# Reading a nanobody interface, edit by edit

The target is a BRCT domain-containing protein from Candidatus Nealsonbacteria bacterium CG08_land_8_20_14_0_20_38_20, and the binder is a 117-residue nanobody. Every structure and binding effect described here is computed, not measured. Numbering runs sequentially along each chain, without an antibody numbering scheme.

Target sequence: MIRNLKKLGLRFKSERQIPKRTFLKGKTFVFTGELAFITRQEAETKVRKLGGHPSSSVSKRTDFVIAGKNPGSKYKKAQKLGVKIISEQEFLNMISKESTGLMPISK

Starting design: QVQLVESGGGLVQPGGSLRLSCAASRSITSDDLLGWYRQAPGKERESVASHLVNGYILYADSVKGRFTISRDNAKNTVYLQMNSLKPEDTAVYYCTTGRLYSPEVSWGQGTQVTVSS

Predicted starting complex, target first:
Amino acid sequence: MIRNLKKLGLRFKSERQIPKRTFLKGKTFVFTGELAFITRQEAETKVRKLGGHPSSSVSKRTDFVIAGKNPGSKYKKAQKLGVKIISEQEFLNMISKESTGLMPISK
Amino acid sequence: QVQLVESGGGLVQPGGSLRLSCAASRSITSDDLLGWYRQAPGKERESVASHLVNGYILYADSVKGRFTISRDNAKNTVYLQMNSLKPEDTAVYYCTTGRLYSPEVSWGQGTQVTVSS
């Protein structure tokens, strides 16, 4: 199976493949605050591509709240309900490992 | 606290190019996330390009194919090469940095980019 490693100088060597289109299946994500490294829309798109569900509200069934800068009431609600809160950086690390698979784009 | 100093902004005609630089006051390593963020007058801030851990790079759809982020860890510097500039790219551009497992993000003071005929 030949992988396309390119060249474009940069390259997404890994395309590919999302071998785990279901990596986040059944998981619900809520974003709050300003994101510094990815747009909110793109972050939600990546969650959907991995089988997850971005939501606009926090409940006890929310799996992760992703907090950026100056998070608002959703952050406080997550604390009150005991929902797991992670940083934007942790979220990006989580999904970038799955996005690259074995195709290290250096990517 | 990390200090970030951007440079390279200016006035340029549509279709032109600029290269922004951002110098960091501490060592930049492969554990750092680096990014460029912009804010146009009256608009919300938006991420433009990011160089993440593991070598993963993200671009906003509005700049894909025109902008390139790169880094030189030996110089503690991140760059943004901006080609085929459009009036819509007019904004203050900020450099950002963070580390995995820290909620802290450092921001520079910004450099103005104006694309106007």

The starting design sits across a target loop (Ala36, Phe37, Ile38) and neighbouring helical residues. Binder Leu33, Val105 and Leu58 cover the loop's side chains, while Ser47 and Ser50 hydrogen-bond to the backbone of target Phe37. In CDR2, Leu52 rests against target Leu92, and Tyr56 hydrogen-bonds to target Lys46. In CDR3, Leu100 meets target Asn93, and the backbones of Ser102 and Glu104 bond to target Gln89. Each trial edits the best design so far, called the current lead.

## 1. T96I

T96I, compared with the starting design, is predicted to preserve affinity. In CDR3, Thr96 only grazes target Ala36 and Phe37, whereas the larger, nonpolar isoleucine lies against both. Binder Tyr37 gains a hydrogen bond to the Ala36 backbone, but Ser47 leaves target Ile38. The changes may offset each other, and the edit is not kept.

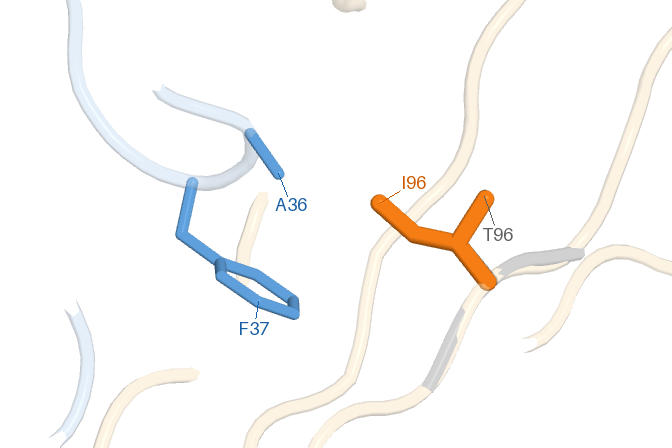
T96I beside target Ala36 and Phe37, with the old binder laid onto the new pose, the old side chain gray, the new one orange and target residues blue. Each close-up shows one of several predicted models, with close polar atoms joined by dashes; the discussion ignores those that don't recur across predictions.

## 2. L33P

The L33P mutant should bind less avidly than the current lead. Leu33 in CDR1 touches target Phe37 and Gln89; with proline, no reliable pose emerges. Proline restricts the backbone, which may suit this particular design poorly. Leucine stays.

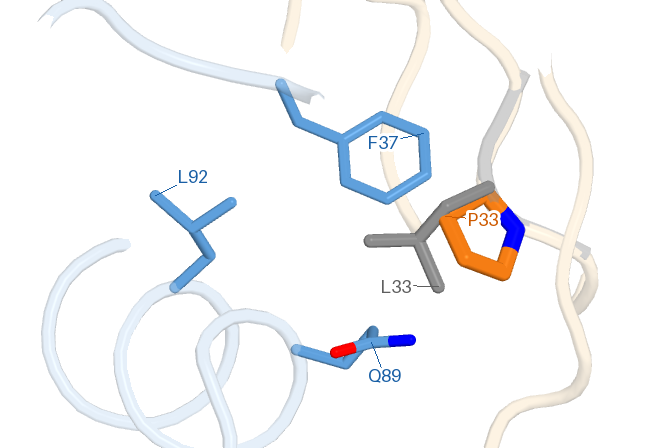
L33P laid onto the earlier pose, near target Phe37, Gln89 and Leu92.

## 3. G55T/I57W

Carrying G55T/I57W, the binder is expected to bind worse than the current lead. In CDR2, Gly55 brushes target Ile105 and Ser106, and Ile57 has no steady partner. The variant's placement is uncertain, and such sparse contacts do not explain the loss. Both edits are dropped.

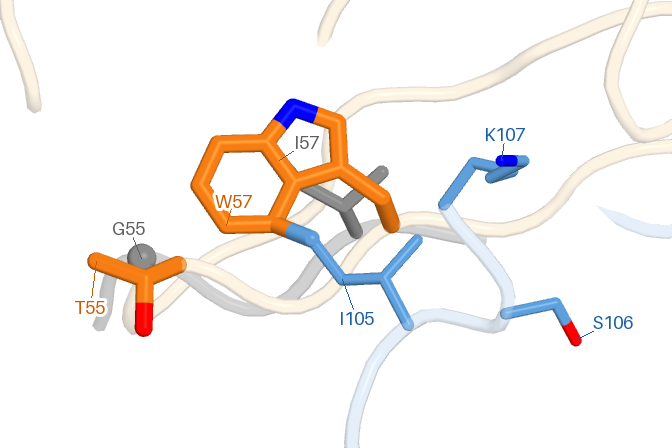
G55T/I57W with target Ile105, Ser106 and Lys107.

## 4. L52E/R99T

Once L52E/R99T is made, the predicted grip is far looser than the current lead's. Binder Leu52 lies against target Leu92, while Arg99 in CDR3 only skims Gln89. No dependable pose remains. Placing a charge against leucine is a plausible cost, though the edits are not separated. Neither is kept.

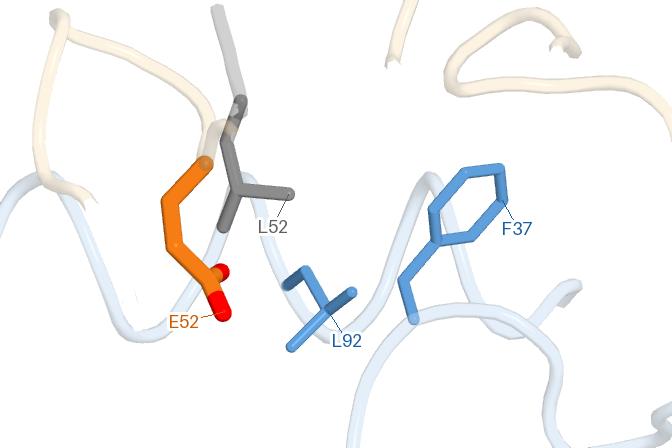
L52E laid onto the earlier pose, near target Phe37 and Leu92.

## 5. L58I/S102F

L58I/S102F is predicted to leave affinity about where the current lead has it. Binder Ile58 keeps leucine's contact with target Ile38 and also reaches Lys46. Phe102 retains serine's hydrogen bond to target Gln89, which uses the binder's backbone and so can survive a side-chain swap. The lead is unchanged.

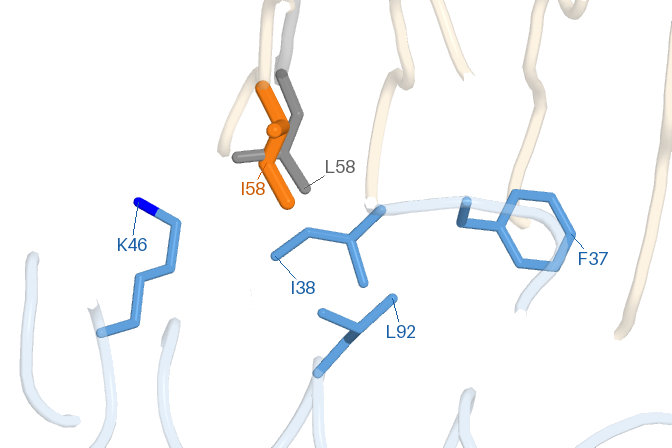
L58I among target Phe37, Ile38, Lys46 and Leu92.

## 6. G35P/G55F/P103V

The G35P/G55F/P103V mutant should bind far less avidly than the current lead. The original residues lightly touch the target: Gly35 at Phe37, Gly55 at Ile105 and Ser106, and Pro103 at Gln89. The variant has no trustworthy pose. Each edit alters backbone freedom, so the binder's own shape may suffer. All are discarded.

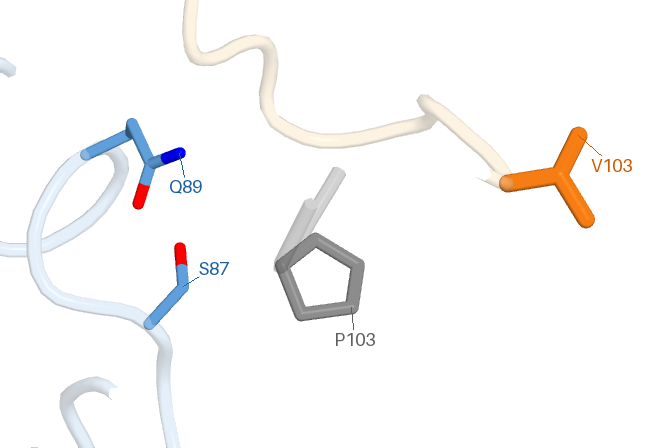
P103V laid onto the earlier pose, near target Ser87 and Gln89.

## 7. G35S/Y56F

Carrying G35S/Y56F, the binder is predicted to bind worse than the current lead, and it cannot be placed with confidence. Phenylalanine lacks the hydroxyl that Tyr56 can offer target Lys46, and serine adds bulk near target Phe37. Either could be responsible, and neither goes forward.

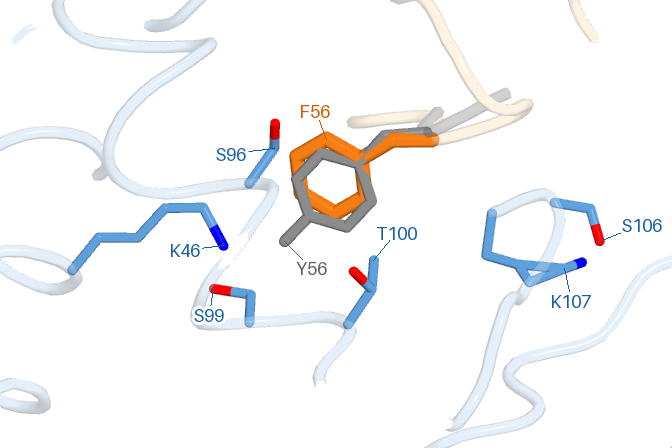
Y56F laid onto the earlier pose, with target residues including Lys46 and Ser96.

## 8. V53P/G55D

With V53P/G55D, the binder should grip more tightly than the current lead. Val53 grazes target Asn93, and Gly55 grazes Ile105 and Ser106, yet neither replacement makes a steady contact. The contacts therefore do not explain the gain, although the pair might favor a useful CDR2 shape. This becomes the current lead.

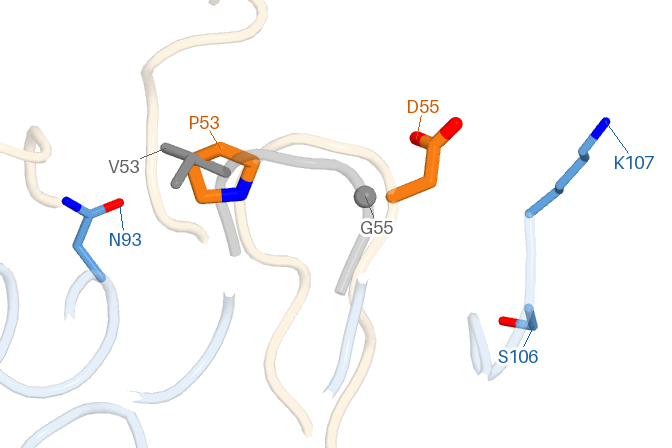
V53P/G55D near target Asn93, Ser106 and Lys107.

## 9. T96I

T96I, compared with the current lead, is predicted to preserve affinity. Isoleucine again firms up the contact with target Ala36 and Phe37. The pose shifts: binder Tyr37 and Asn54 gain hydrogen bonds to target Ala36 and Ser96, while Glu104 loses its bond to Gln89. The trade appears even, so threonine stays.

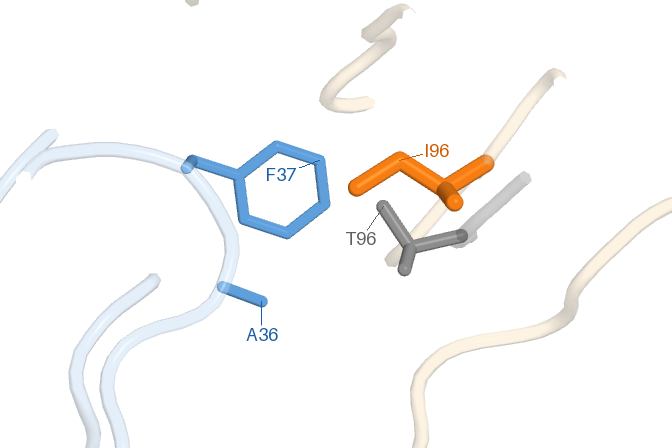
T96I beside target Ala36 and Phe37.

## 10. L33P

The L33P mutant should bind more avidly than the current lead. Proline keeps leucine's contacts with target Phe37 and Gln89 and adds Leu92. As the pose shifts, binder Tyr37 bonds to the Ala36 backbone, Leu100 reaches target Glu90, and Arg45 leaves the like-charged target Lys69.

The edit is kept. Its background differs from trial 2 only by V53P/G55D, so the value of this proline appears to depend on CDR2.

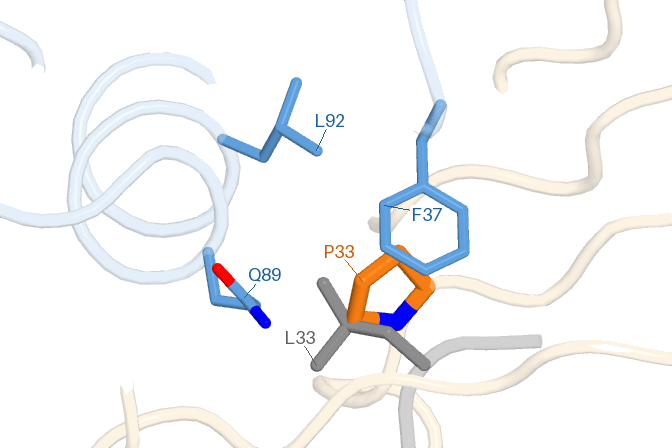
L33P with target Phe37, Gln89 and Leu92.

## 11. P33S/Y101F/V105A

Carrying P33S/Y101F/V105A, the binder is expected to bind far worse than the current lead, with no settled pose. Pro33 and Val105 both cover target Phe37, and serine and alanine offer less nonpolar surface. That seems likelier to matter than Tyr101's faint contact with target Glu90, but no edit is isolated. The lead stands.

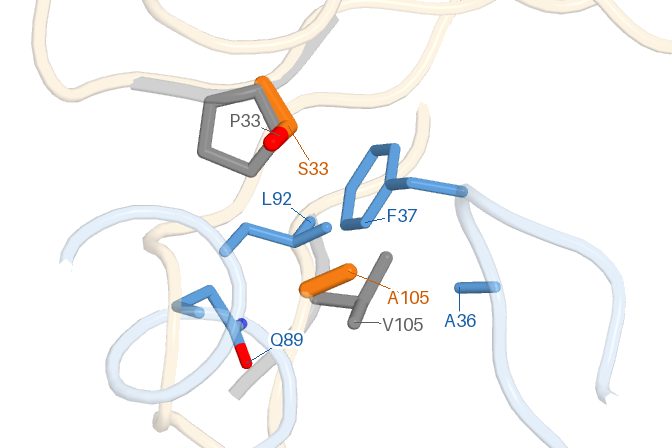
P33S/V105A laid onto the earlier pose, near target Ala36, Phe37, Gln89 and Leu92.

## 12. G35D/L58V/Y101K

Once G35D/L58V/Y101K is made, the modelled grip is far looser than the current lead's, and the placement is unreliable. Aspartate may put a charge near target Phe37, and valine may fall short of Ile38 and Glu42, which Leu58 reaches. Any attraction between Lys101 and target Glu90 fails to compensate. None is kept.

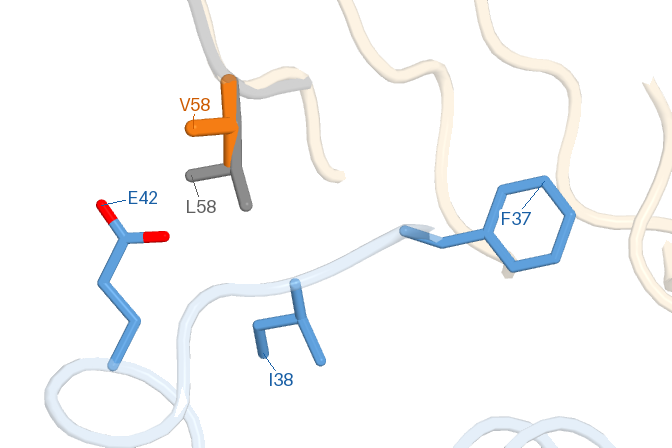
L58V laid onto the earlier pose, near target Phe37, Ile38 and Glu42.

## 13. G35R/T97S/L100S

G35R/T97S/L100S is predicted to reduce affinity sharply from the current lead's. Gly35 and Thr97 sit at the edge of target Phe37, and Leu100 rests on Glu90 and Asn93. No convincing pose survives. Arginine may crowd the space glycine leaves, while Ser100 may be too short for its partners. The set is dropped.

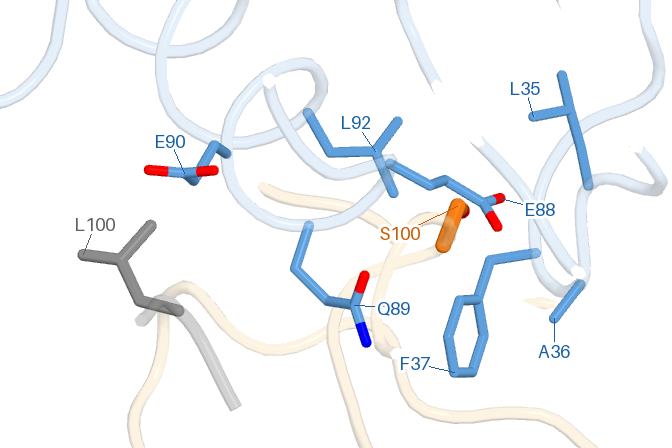
L100S laid onto the earlier pose, with target residues including Phe37, Gln89 and Glu90.

## 14. T96I/L100R

The T96I/L100R mutant should bind more avidly than the current lead. Ile96 settles against target Ala36 and Phe37. Arg100 keeps leucine's contact with target Asn93 and forms a backbone-to-backbone hydrogen bond with Glu90, despite lying near the like-charged Lys97. Binder Pro53 also reaches Asn93.

Both edits go forward. T96I alone was neutral on earlier leads, but the background has changed, so the credit cannot be divided.

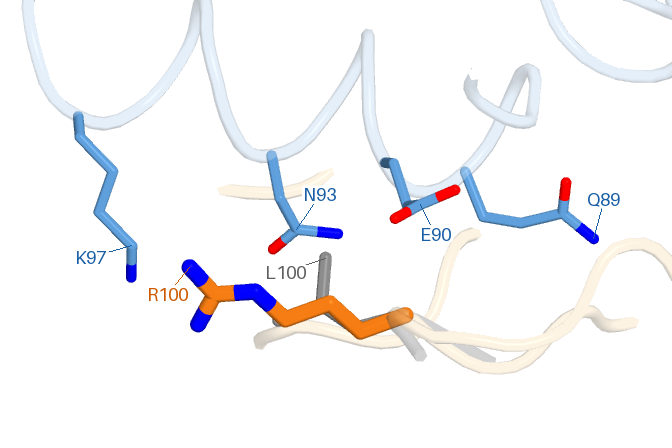
L100R among target Gln89, Glu90, Asn93 and Lys97.

## 15. N54Y/G98L

Carrying N54Y/G98L, the binder is predicted to bind far worse than the current lead. Tyr54 touches target Ser96 and Lys97 but loses asparagine's hydrogen bond to the Ser96 backbone. Leu98 presses against target Phe37, Glu88 and Gln89, where glycine made little contact. The pose shifts, parting binder Leu52 from Ile38 and Pro53 from Leu92. The added bulk may displace better contacts, and both edits are dropped.

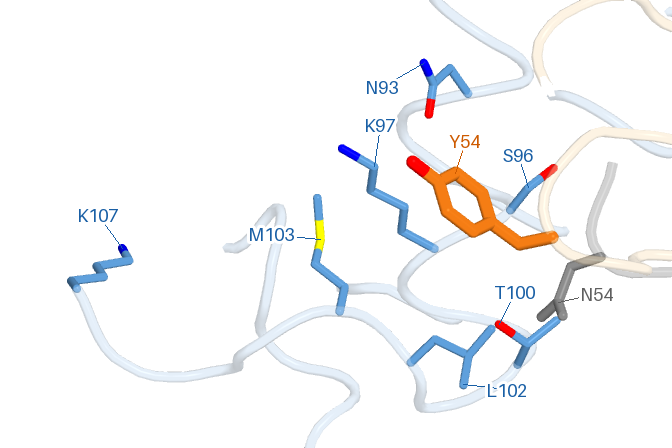
N54Y with target residues including Asn93, Ser96 and Lys97.

## 16. R99L

With R99L, the binder should grip about as tightly as the current lead. Arginine and leucine both merely skim target Gln89, suggesting that this position's charge contributes little. The lead is unchanged.

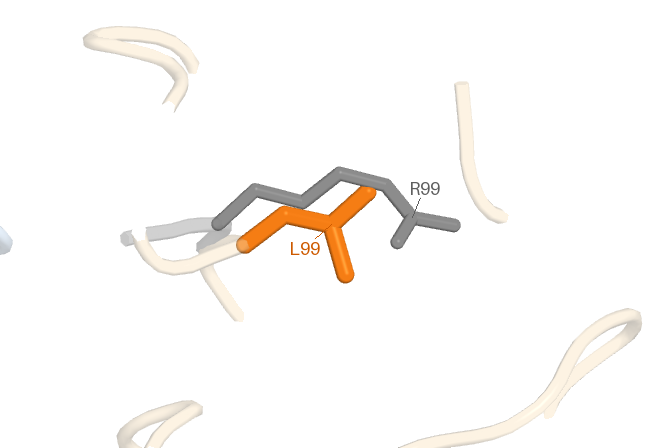
R99L, with no target residue close enough to be drawn.

## 17. P53E/P103H

P53E/P103H is predicted to reduce affinity greatly relative to the current lead. Pro53 lies against target Leu92 and Asn93, and Pro103 brushes Ser87 and Gln89. The variant's pose is unresolved. Removing the prolines may loosen both loops, and glutamate is a poor partner for Leu92. The prolines stay.

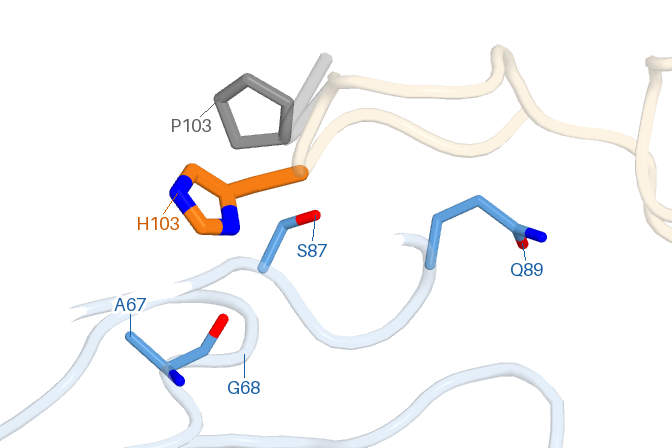
P103H with target residues including Ser87 and Gln89.

## 18. N54Q/G98P/R100T

The N54Q/G98P/R100T mutant should bind far less avidly than the current lead. Gln54 still touches target Ser96 but loses the hydrogen bond. Pro98 leans on target Gln89, Thr100 holds none of arginine's contacts, and binder Ser102 loses its bond to Gln89. Both loops seem less well anchored, and the set is discarded.

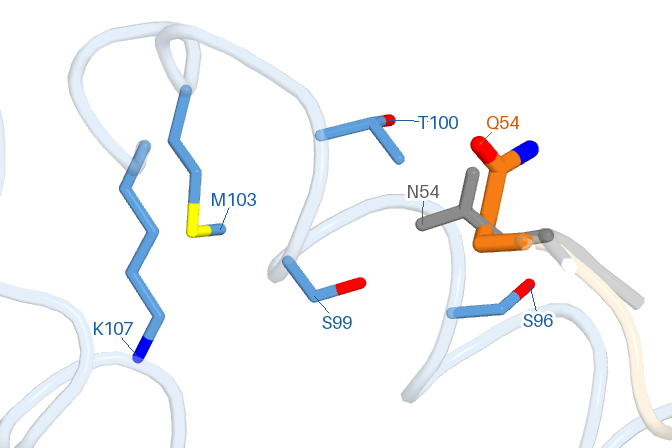
N54Q with target residues including Ser96 and Ser99.

## 19. L34M/R99T/R100I

Carrying L34M/R99T/R100I, the binder is expected to bind better than the current lead. Met34 and Thr99, like their predecessors, only graze target Phe37 and Gln89, respectively. Ile100 gives up arginine's backbone bond but lies against target Gln89, Glu90 and Asn93, with no charge to oppose Lys97. That is a plausible source of the gain, though it is not isolated, and binder Asp31 and Pro53 lose contacts with Asn93. All three edits are kept.

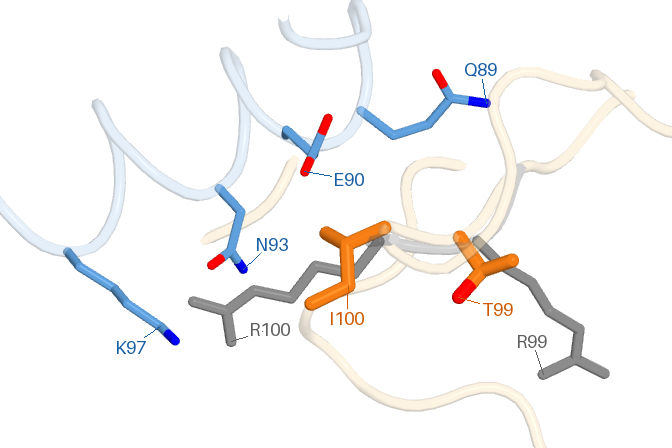
R99T/R100I with target Gln89, Glu90, Asn93 and Lys97.

## What the target asks of a binder

The best design overall comes from trial 19 and differs from the start by L33P/L34M/V53P/G55D/T96I/R99T/L100I. It is predicted to bind far better than the starting design, with a confidently modelled interface.

Final design: QVQLVESGGGLVQPGGSLRLSCAASRSITSDDPMGWYRQAPGKERESVASHLPNDYILYADSVKGRFTISRDNAKNTVYLQMNSLKPEDTAVYYCITGTIYSPEVSWGQGTQVTVSS

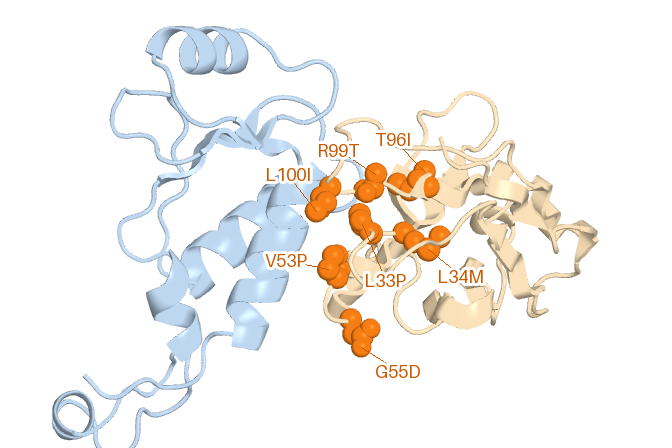
The final complex, with the target pale blue, the binder pale orange and side chains that differ from the start as orange spheres.

The predictions favor nonpolar cover for target Ala36, Phe37, Ile38 and Leu92, supplied by binder Pro33, Leu52, Pro53, Leu58, Ile96 and Val105. Pro33 helps only in the background carrying Pro53 and Asp55. Position 100 appears to need enough length to reach target Glu90 and Asn93, as leucine, arginine and isoleucine do.

Hydrogen bonds surround this patch. Binder Tyr37 and Ser50 engage the target loop's backbone, Tyr56 bonds to target Glu42, and the backbones of Ser102 and Glu104 hold target Gln89. Position 99 appears tolerant.

The predictions argue against charges at binder positions 52 and 53, small side chains at 33, 100 and 105, and replacing Gly35, Asn54 or Gly98. These cautions all come from combined edits, so each is an inference. The favored binder keeps its glycines small beside target Phe37 and covers that ring with closely fitting nonpolar side chains.